User: What surface does this minibinder cover on its target, a dinitrogenase iron-molybdenum cofactor biosynthesis protein from Eubacteriaceae?

Target: MKIAVSYDQGQVFDHFGKTKQFKVFDTEGKGVKTKWIVDAPEQNKFMLVGFLKGIGADVLICGKIGKDARQMLTDRNIQIFAGVSGDADAAIEHLLQGQLKDDVSAVCTGNM

Starting binder: MSEAARRARVLAKLRALLRRLPRKFDRYRRIYERRLEREENADGLFAIAFEFLFILLREGEVSGEEREIIERVIREIAEEAAAD

This is the structural model for those sequences.
Amino acid sequence: MKIAVSYDQGQVFDHFGKTKQFKVFDTEGKGVKTKWIVDAPEQNKFMLVGFLKGIGADVLICGKIGKDARQMLTDRNIQIFAGVSGDADAAIEHLLQGQLKDDVSAVCTGNM
Amino acid sequence: MSEAARRARVLAKLRALLRRLPRKFDRYRRIYERRLEREENADGLFAIAFEFLFILLREGEVSGEEREIIERVIREIAEEAAAD
């Protein structure tokens, strides 16, 4: 399973549409096999969604996310956990233990 | 403009822009063109096009000249998305 975290300096980043980097985790069962950081493309929602599909992400962990971006990701079979904050590696551990919740109310004021 | 009309306009522009890619990617282009045909709205068309182009940059064994072409196509599609 491949998990992308909207990322800034160790933390889950606050706004999906403004993501500068993703921290990507390859997992097997409850274990992390590898992890790495990639630069995100320009902050265009179509490019961000296309990028996540292009790297093969199955799951996105992020802060706030726009309604349109959420719909496009869901339509492309990317599971979303929005409204997440704090340490990115801790968020992954919570996800793998079944403890991370998707906050559907964590919506940006814009489209992203 | 109706969503069907918007979709048709965007699809036509994306096909024209994707045909500018190096011919060595023709097999990938045909696969992604079929995916574009199935997509019901214009927003999805943009997302599919960028997915394809980012795969080419990551996996396509591109020369410097080929990379410049792909990056120009990316910029032109981004301009279409911004104007849409």
């Amino acid at each position: 399973m491949k998990i992308a975290v909207s990322y800034d300096q160790g933390q889950v980043f606050d706004h999906f549409g403004k993501t500068k980097q993703f921290k990507v985790f390859d997992t097997e069962g409850k274990g992390v096999k590898t992890k790495w950081i990639v630069d995100a493309p320009e902050q265009n929602k179509f490019m961000l969604v296309g990028f996540l599909k292009g790297i093969g992400a199955d799951v996105l962990i992020c802060g706030k996310i726009g309604k349109d971006a959420r719909q496009m990701l869901t339509d492309r079979n990317i599971q979303i956990f929005a409204g997440v904050s704090g340490d990115a590696d801790a968020a992954i551990e919570h996800l793998l233990q079944g403890q991370l919740k998707d906050d559907v109310s964590a919506v940006c004021t814009g489209n992203m | 403009m109706s969503e069907a009309a918007r979709r048709a306009r965007v699809l036509a522009k994306l096909r024209a822009l994707l045909r500018r890619l190096p011919r060595k990617f023709d097999r990938y282009r045909r696969i992604y063109e079929r995916r574009l045909e199935r997509e019901e709205n214009a927003d999805g068309l943009f997302a599919i096009a960028f997915e394809f182009l980012f795969i080419l940059l990551r996996e396509g064994e591109v020369s410097g000249e080929e990379r410049e072409i792909i990056e120009r196509v990316i910029r032109e599609i981004a301009e279409e998305a911004a104007a849409d």

Advisor: It covers a mostly helical, largely hydrophobic patch formed by target Pro41, Phe46, Met47, Gly50, Phe51, Gly54 and Ile55, bordered by Lys53 and Arg76. The binder meets it mainly through helix 3. All structures and outcomes here are computed predictions, with nothing measured in a lab.

User: What does A47D do in the first trial?

Advisor: It gives a large predicted loss. Binder Ala47, in helix 3, grazes target Phe46, Val49, Gly50 and Arg76, whereas the aspartate variant cannot be placed reliably. Burying a charge in this mostly nonpolar spot probably costs more than the nearby arginine can repay.

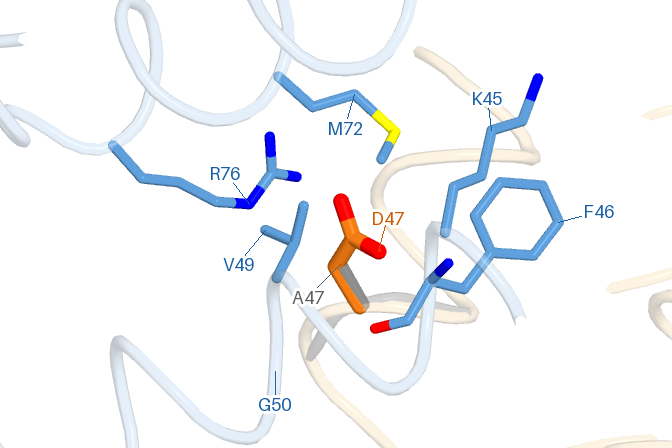
A47D is overlaid on the earlier pose, with the old side chain gray, the new one orange, and target residues including Phe46, Val49 and Arg76 blue. Here and below, any dashes link polar atoms that lie close in one sampled model; some don't hold up in repeat predictions, and the text doesn't count them.

User: What about G44W/E51Y?

Advisor: The calculation strongly disfavors the pair. In helix 3, binder Gly44 brushes target Arg76, and binder Glu51 rests against target Gly50 and Lys53. With both replaced, no dependable binding arrangement emerges. The bulky rings may crowd the interface, but neither can be blamed alone.

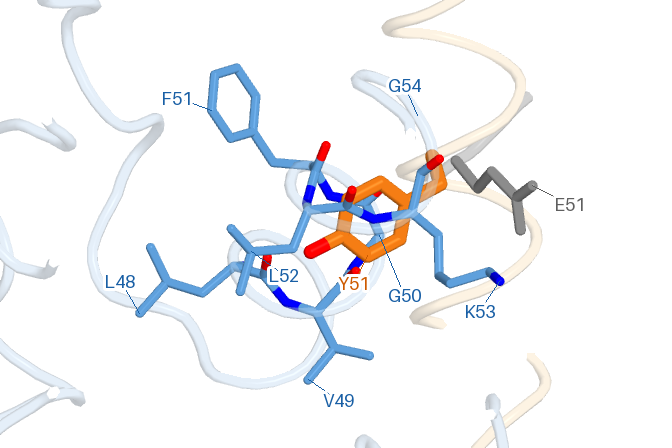
E51Y is overlaid on the earlier pose near target Gly50, Lys53 and Gly54.

User: And R15K?

Advisor: The prediction is essentially unchanged. Neither side chain at this helix 1 position makes lasting contact with the target, and both are positive. The binder keeps Arg15.

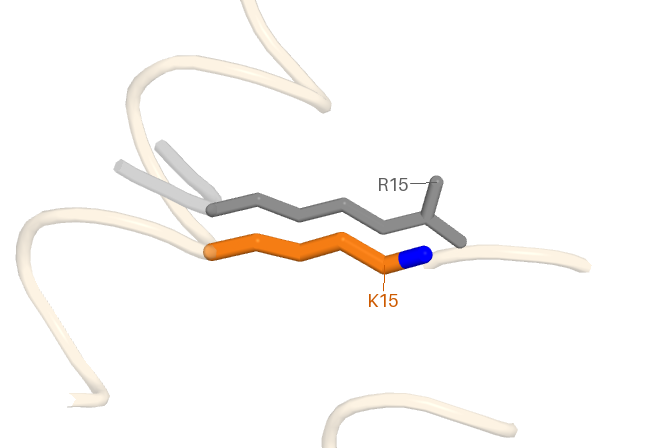
R15K is shown with no target residue near enough to draw.

User: How does F54Y fare?

Advisor: It comes out about level, so it is not kept. Binder Phe54, in helix 3, lies against target Pro41, Met47 and Phe51. Tyrosine loses the Met47 contact but holds the others, suggesting that its ring does much the same job.

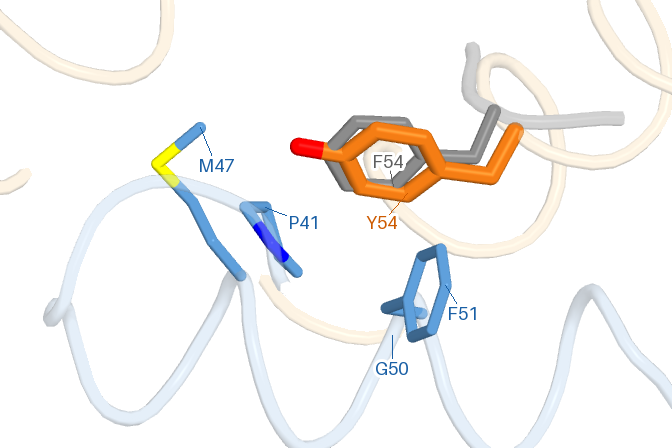
F54Y appears beside target Pro41, Met47 and Phe51.

User: And F54L, at the same position?

Advisor: That brings a large predicted loss. The ring's contacts with target Pro41, Met47 and Phe51 give way to an uncertain placement of the whole binder. Leucine is hydrophobic too, but probably lacks the reach and flat face to span these residues.

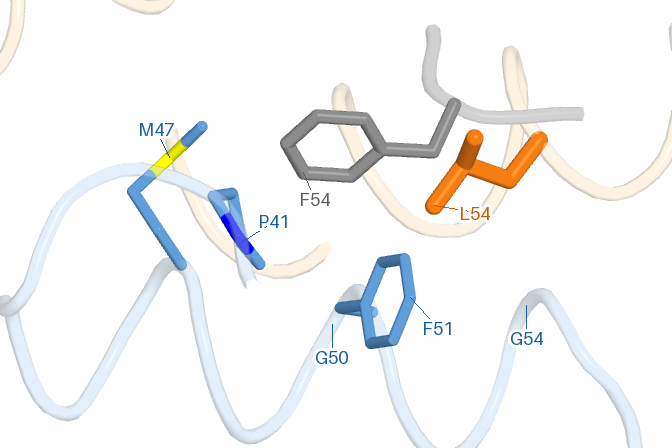
F54L is shown with target Pro41, Met47, Phe51 and Gly54.

User: What happens with R35E?

Advisor: It yields a predicted gain and becomes the best design so far. Neither arginine nor glutamate at this helix 2 position touches the target consistently, so direct contacts do not explain the result.

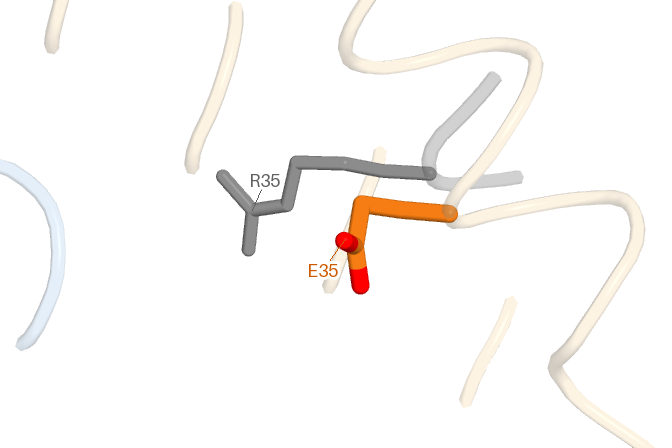
R35E appears with no target residue within drawing range.

User: With that carried forward, what does F46Y do?

Advisor: It makes no appreciable difference and is set aside. Binder Phe46, in helix 3, leans on the target's own Phe46. Tyrosine does likewise, its hydroxyl apparently adding little.

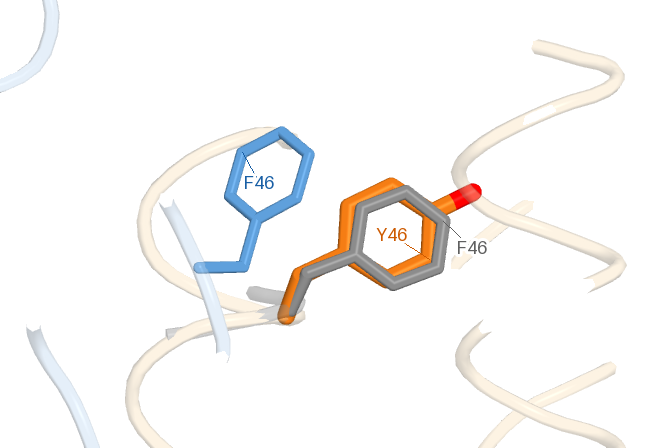
The binder's F46Y is shown beside target Phe46.

User: How about E39R?

Advisor: It is strongly disfavored by the calculation. Binder Glu39, in a loop, forms a salt bridge with target Arg76 in the starting design, though it has no persistent contact in the best design so far. With arginine, the binder's position becomes uncertain. Repulsion from Arg76 is plausible, but the contacts do not establish it.

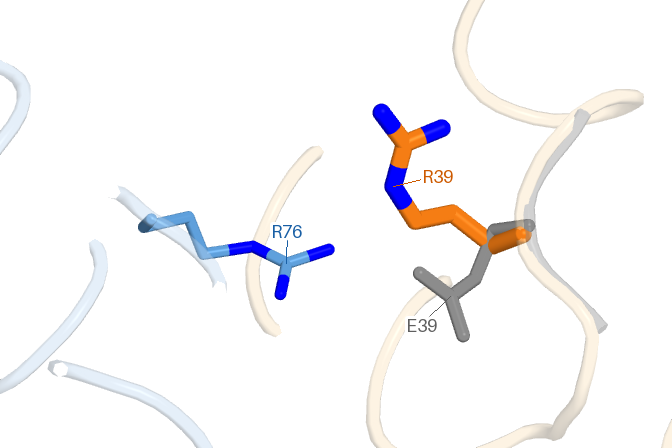
E39R is overlaid on the earlier pose near target Arg76.

User: What comes of F50K?

Advisor: A large predicted loss follows. Binder Phe50, in helix 3, nestles against target Phe46 and Met47, while the lysine variant finds no convincing fit. A charged, flexible chain is probably a poor substitute for a ring on this oily surface.

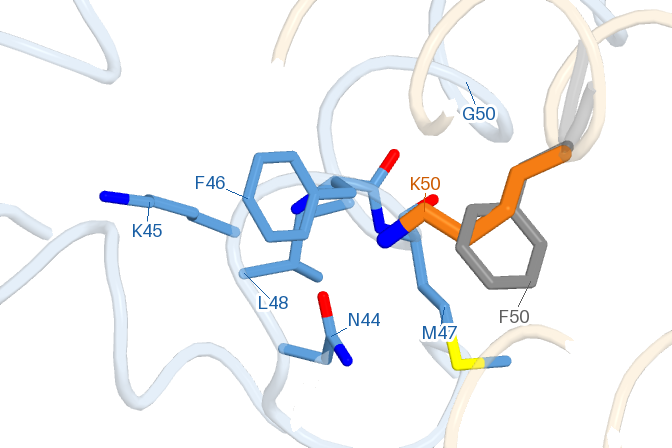
F50K is overlaid on the earlier pose beside target Phe46, Met47 and Gly50.

User: What does the trial of A47V/E59R show?

Advisor: The pair produces a large predicted gain and becomes the best design so far. Both mutations lie in helix 3. Where alanine only skims the surface, binder Val47 sits firmly against target Phe46, Val49 and Arg76. Binder position 59 has no regular target contact before or after. Elsewhere, binder Asp43 is no longer close to the like-charged target Asp68. Better filling by valine is a reasonable inference, but the trial does not separate the mutations.

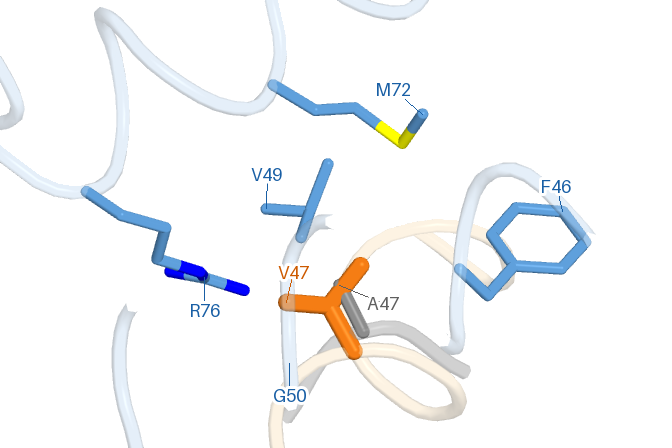
A47V is shown among target Phe46, Val49, Met72 and Arg76.

User: Building on that pair, what about F50H?

Advisor: The calculation disfavors it. Histidine still meets target Phe46 and Met47, as binder Phe50 does, but its smaller, more polar ring probably suits them less well. Lysine's result is consistent with that preference for a nonpolar side chain.

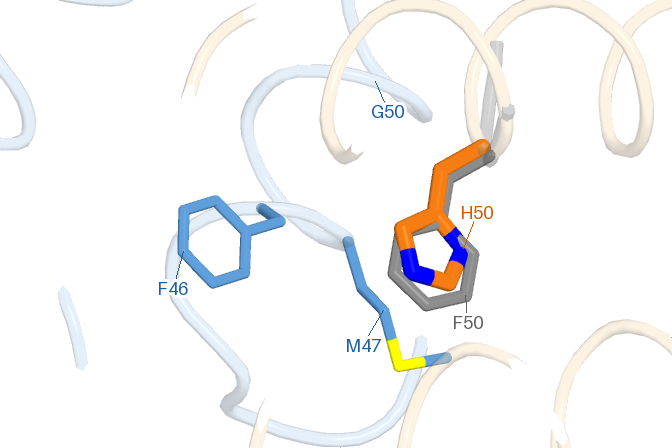
F50H appears with target Phe46, Met47 and Gly50.

User: And F54I?

Advisor: This is a predicted loss. Isoleucine keeps target Phe51 and picks up Gly54 but gives up Pro41 and Met47, while binder Ile74 now touches that methionine. As with leucine, a branched aliphatic chain seems unable to replace the ring's coverage.

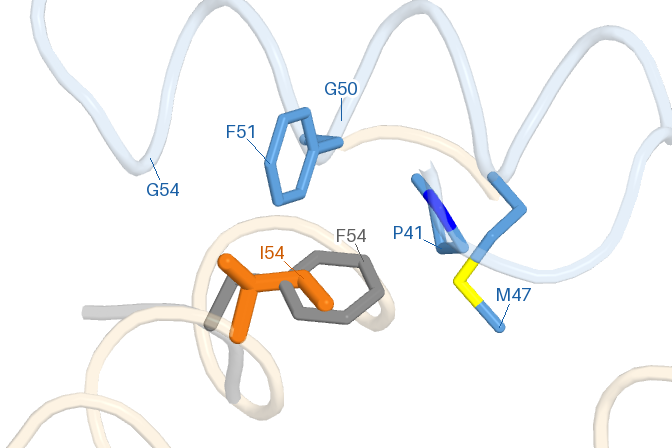
F54I is shown near target Pro41, Met47, Phe51 and Gly54.

User: How does F46L/E51D turn out?

Advisor: Together they cause a large predicted loss. Binder position 46 still touches target Phe46, and binder position 51 still touches target Gly50 and Lys53, so the contacts offer no clear explanation. The smaller side chains may fit less snugly, though their separate effects are unknown.

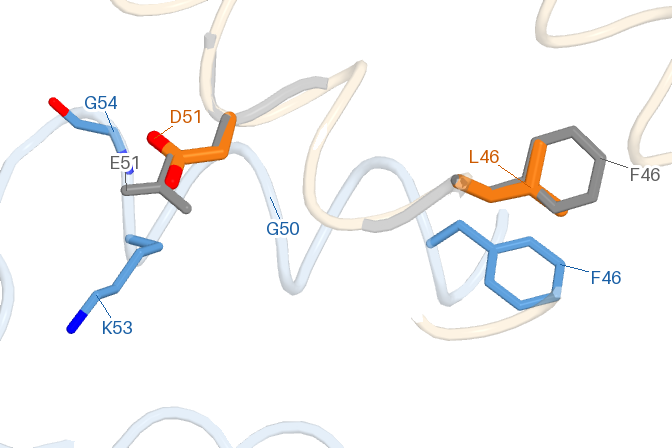
F46L and E51D appear with target Phe46, Gly50 and Lys53.

User: What does F46Y do now that the binder has Val47?

Advisor: Again the prediction hardly moves. Either ring lies against target Phe46, so the hydroxyl seems tolerated in both backgrounds. Phenylalanine stays.

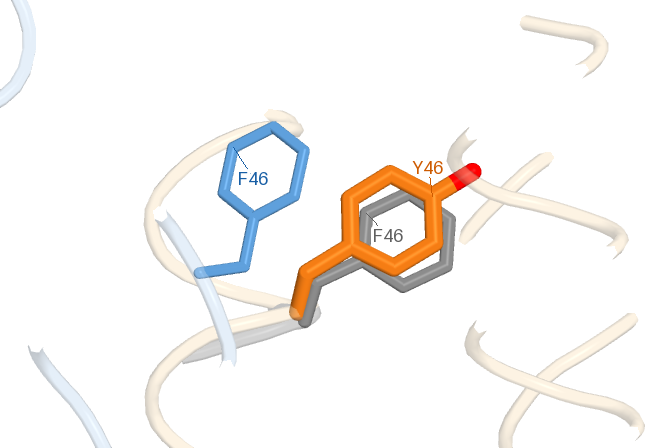
The binder's F46Y is drawn next to target Phe46.

User: What about I55T?

Advisor: It is favored by the calculation and joins the best design so far. Binder Ile55, in helix 3, presses on target Gly54, which threonine only brushes. Meanwhile, binder Glu35 gains a salt bridge with target Arg76. The smaller, more polar side chain may let the binder settle differently, making the benefit indirect.

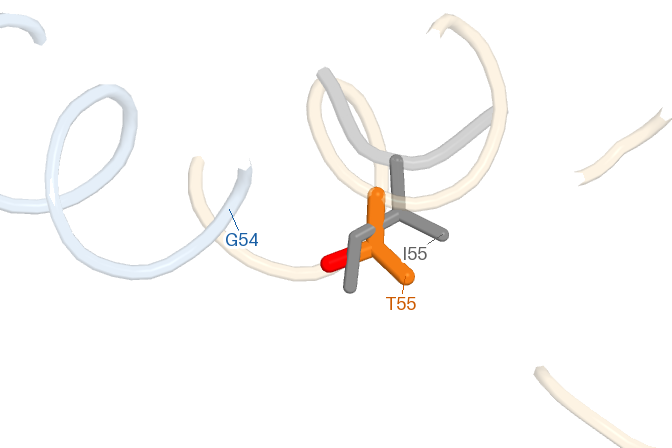
I55T is shown beside target Gly54.

User: And K13G?

Advisor: The outcome is about even, and binder Lys13 stays. This helix 1 position has no sustained target contact with either residue. Glycine can destabilize a helix, but no penalty is evident in the predicted interface.

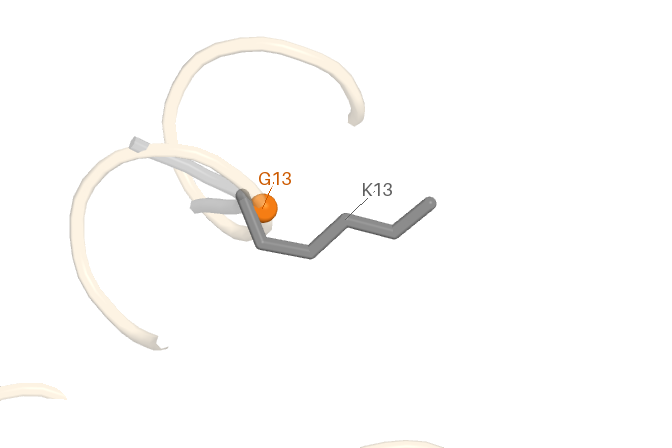
K13G appears with no target residue close enough to include.

User: Which design is best overall?

Advisor: The one carrying R35E/A47V/I55T/E59R, which shows a large predicted gain over the start and has a confidently modelled interface.

Final binder: MSEAARRARVLAKLRALLRRLPRKFDRYRRIYERELEREENADGLFVIAFEFLFTLLRRGEVSGEEREIIERVIREIAEEAAAD

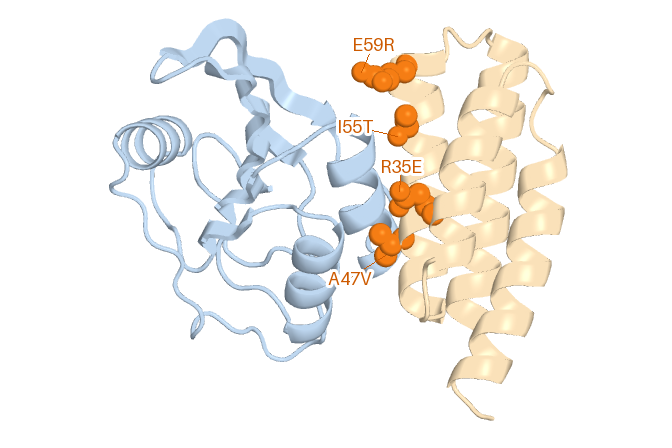
The whole final complex shows the target in pale blue and the binder in pale orange, with side chains that differ from the start as orange spheres.

User: So what does this target want from a binder?

Advisor: The predictions favor a helix that lays a hydrophobic face across the patch. Binder Phe50 covers target Phe46 and Met47, and does better than histidine or lysine. At binder position 54, they favor an aromatic ring reaching target Pro41 and Phe51, with phenylalanine and tyrosine about equal. Either ring also serves at binder position 46, which joins binder Asp43 and Ala81 around target Phe46. Binder Val47, favored together with Arg59, supplies a compact nonpolar group against target Phe46, Val49, Met72 and Arg76.

Around that core, the favored design offers acidic partners to target Arg76, which forms salt bridges with binder Glu35 and Glu51. Threonine is preferred to isoleucine at binder position 55. Binder Arg58 rests on target Gly54 and Ile55 and hydrogen bonds to the Gly54 backbone, although it lies near the like-charged target Lys2 and no trial tests it.

The predictions argue against giving the binder aspartate at 47, lysine or histidine at 50, leucine or isoleucine at 54, or arginine at 39. They also disfavor G44W/E51Y and F46L/E51D as pairs. Overall, they favor keeping the central rings and a nonpolar core, with complementary charges around it.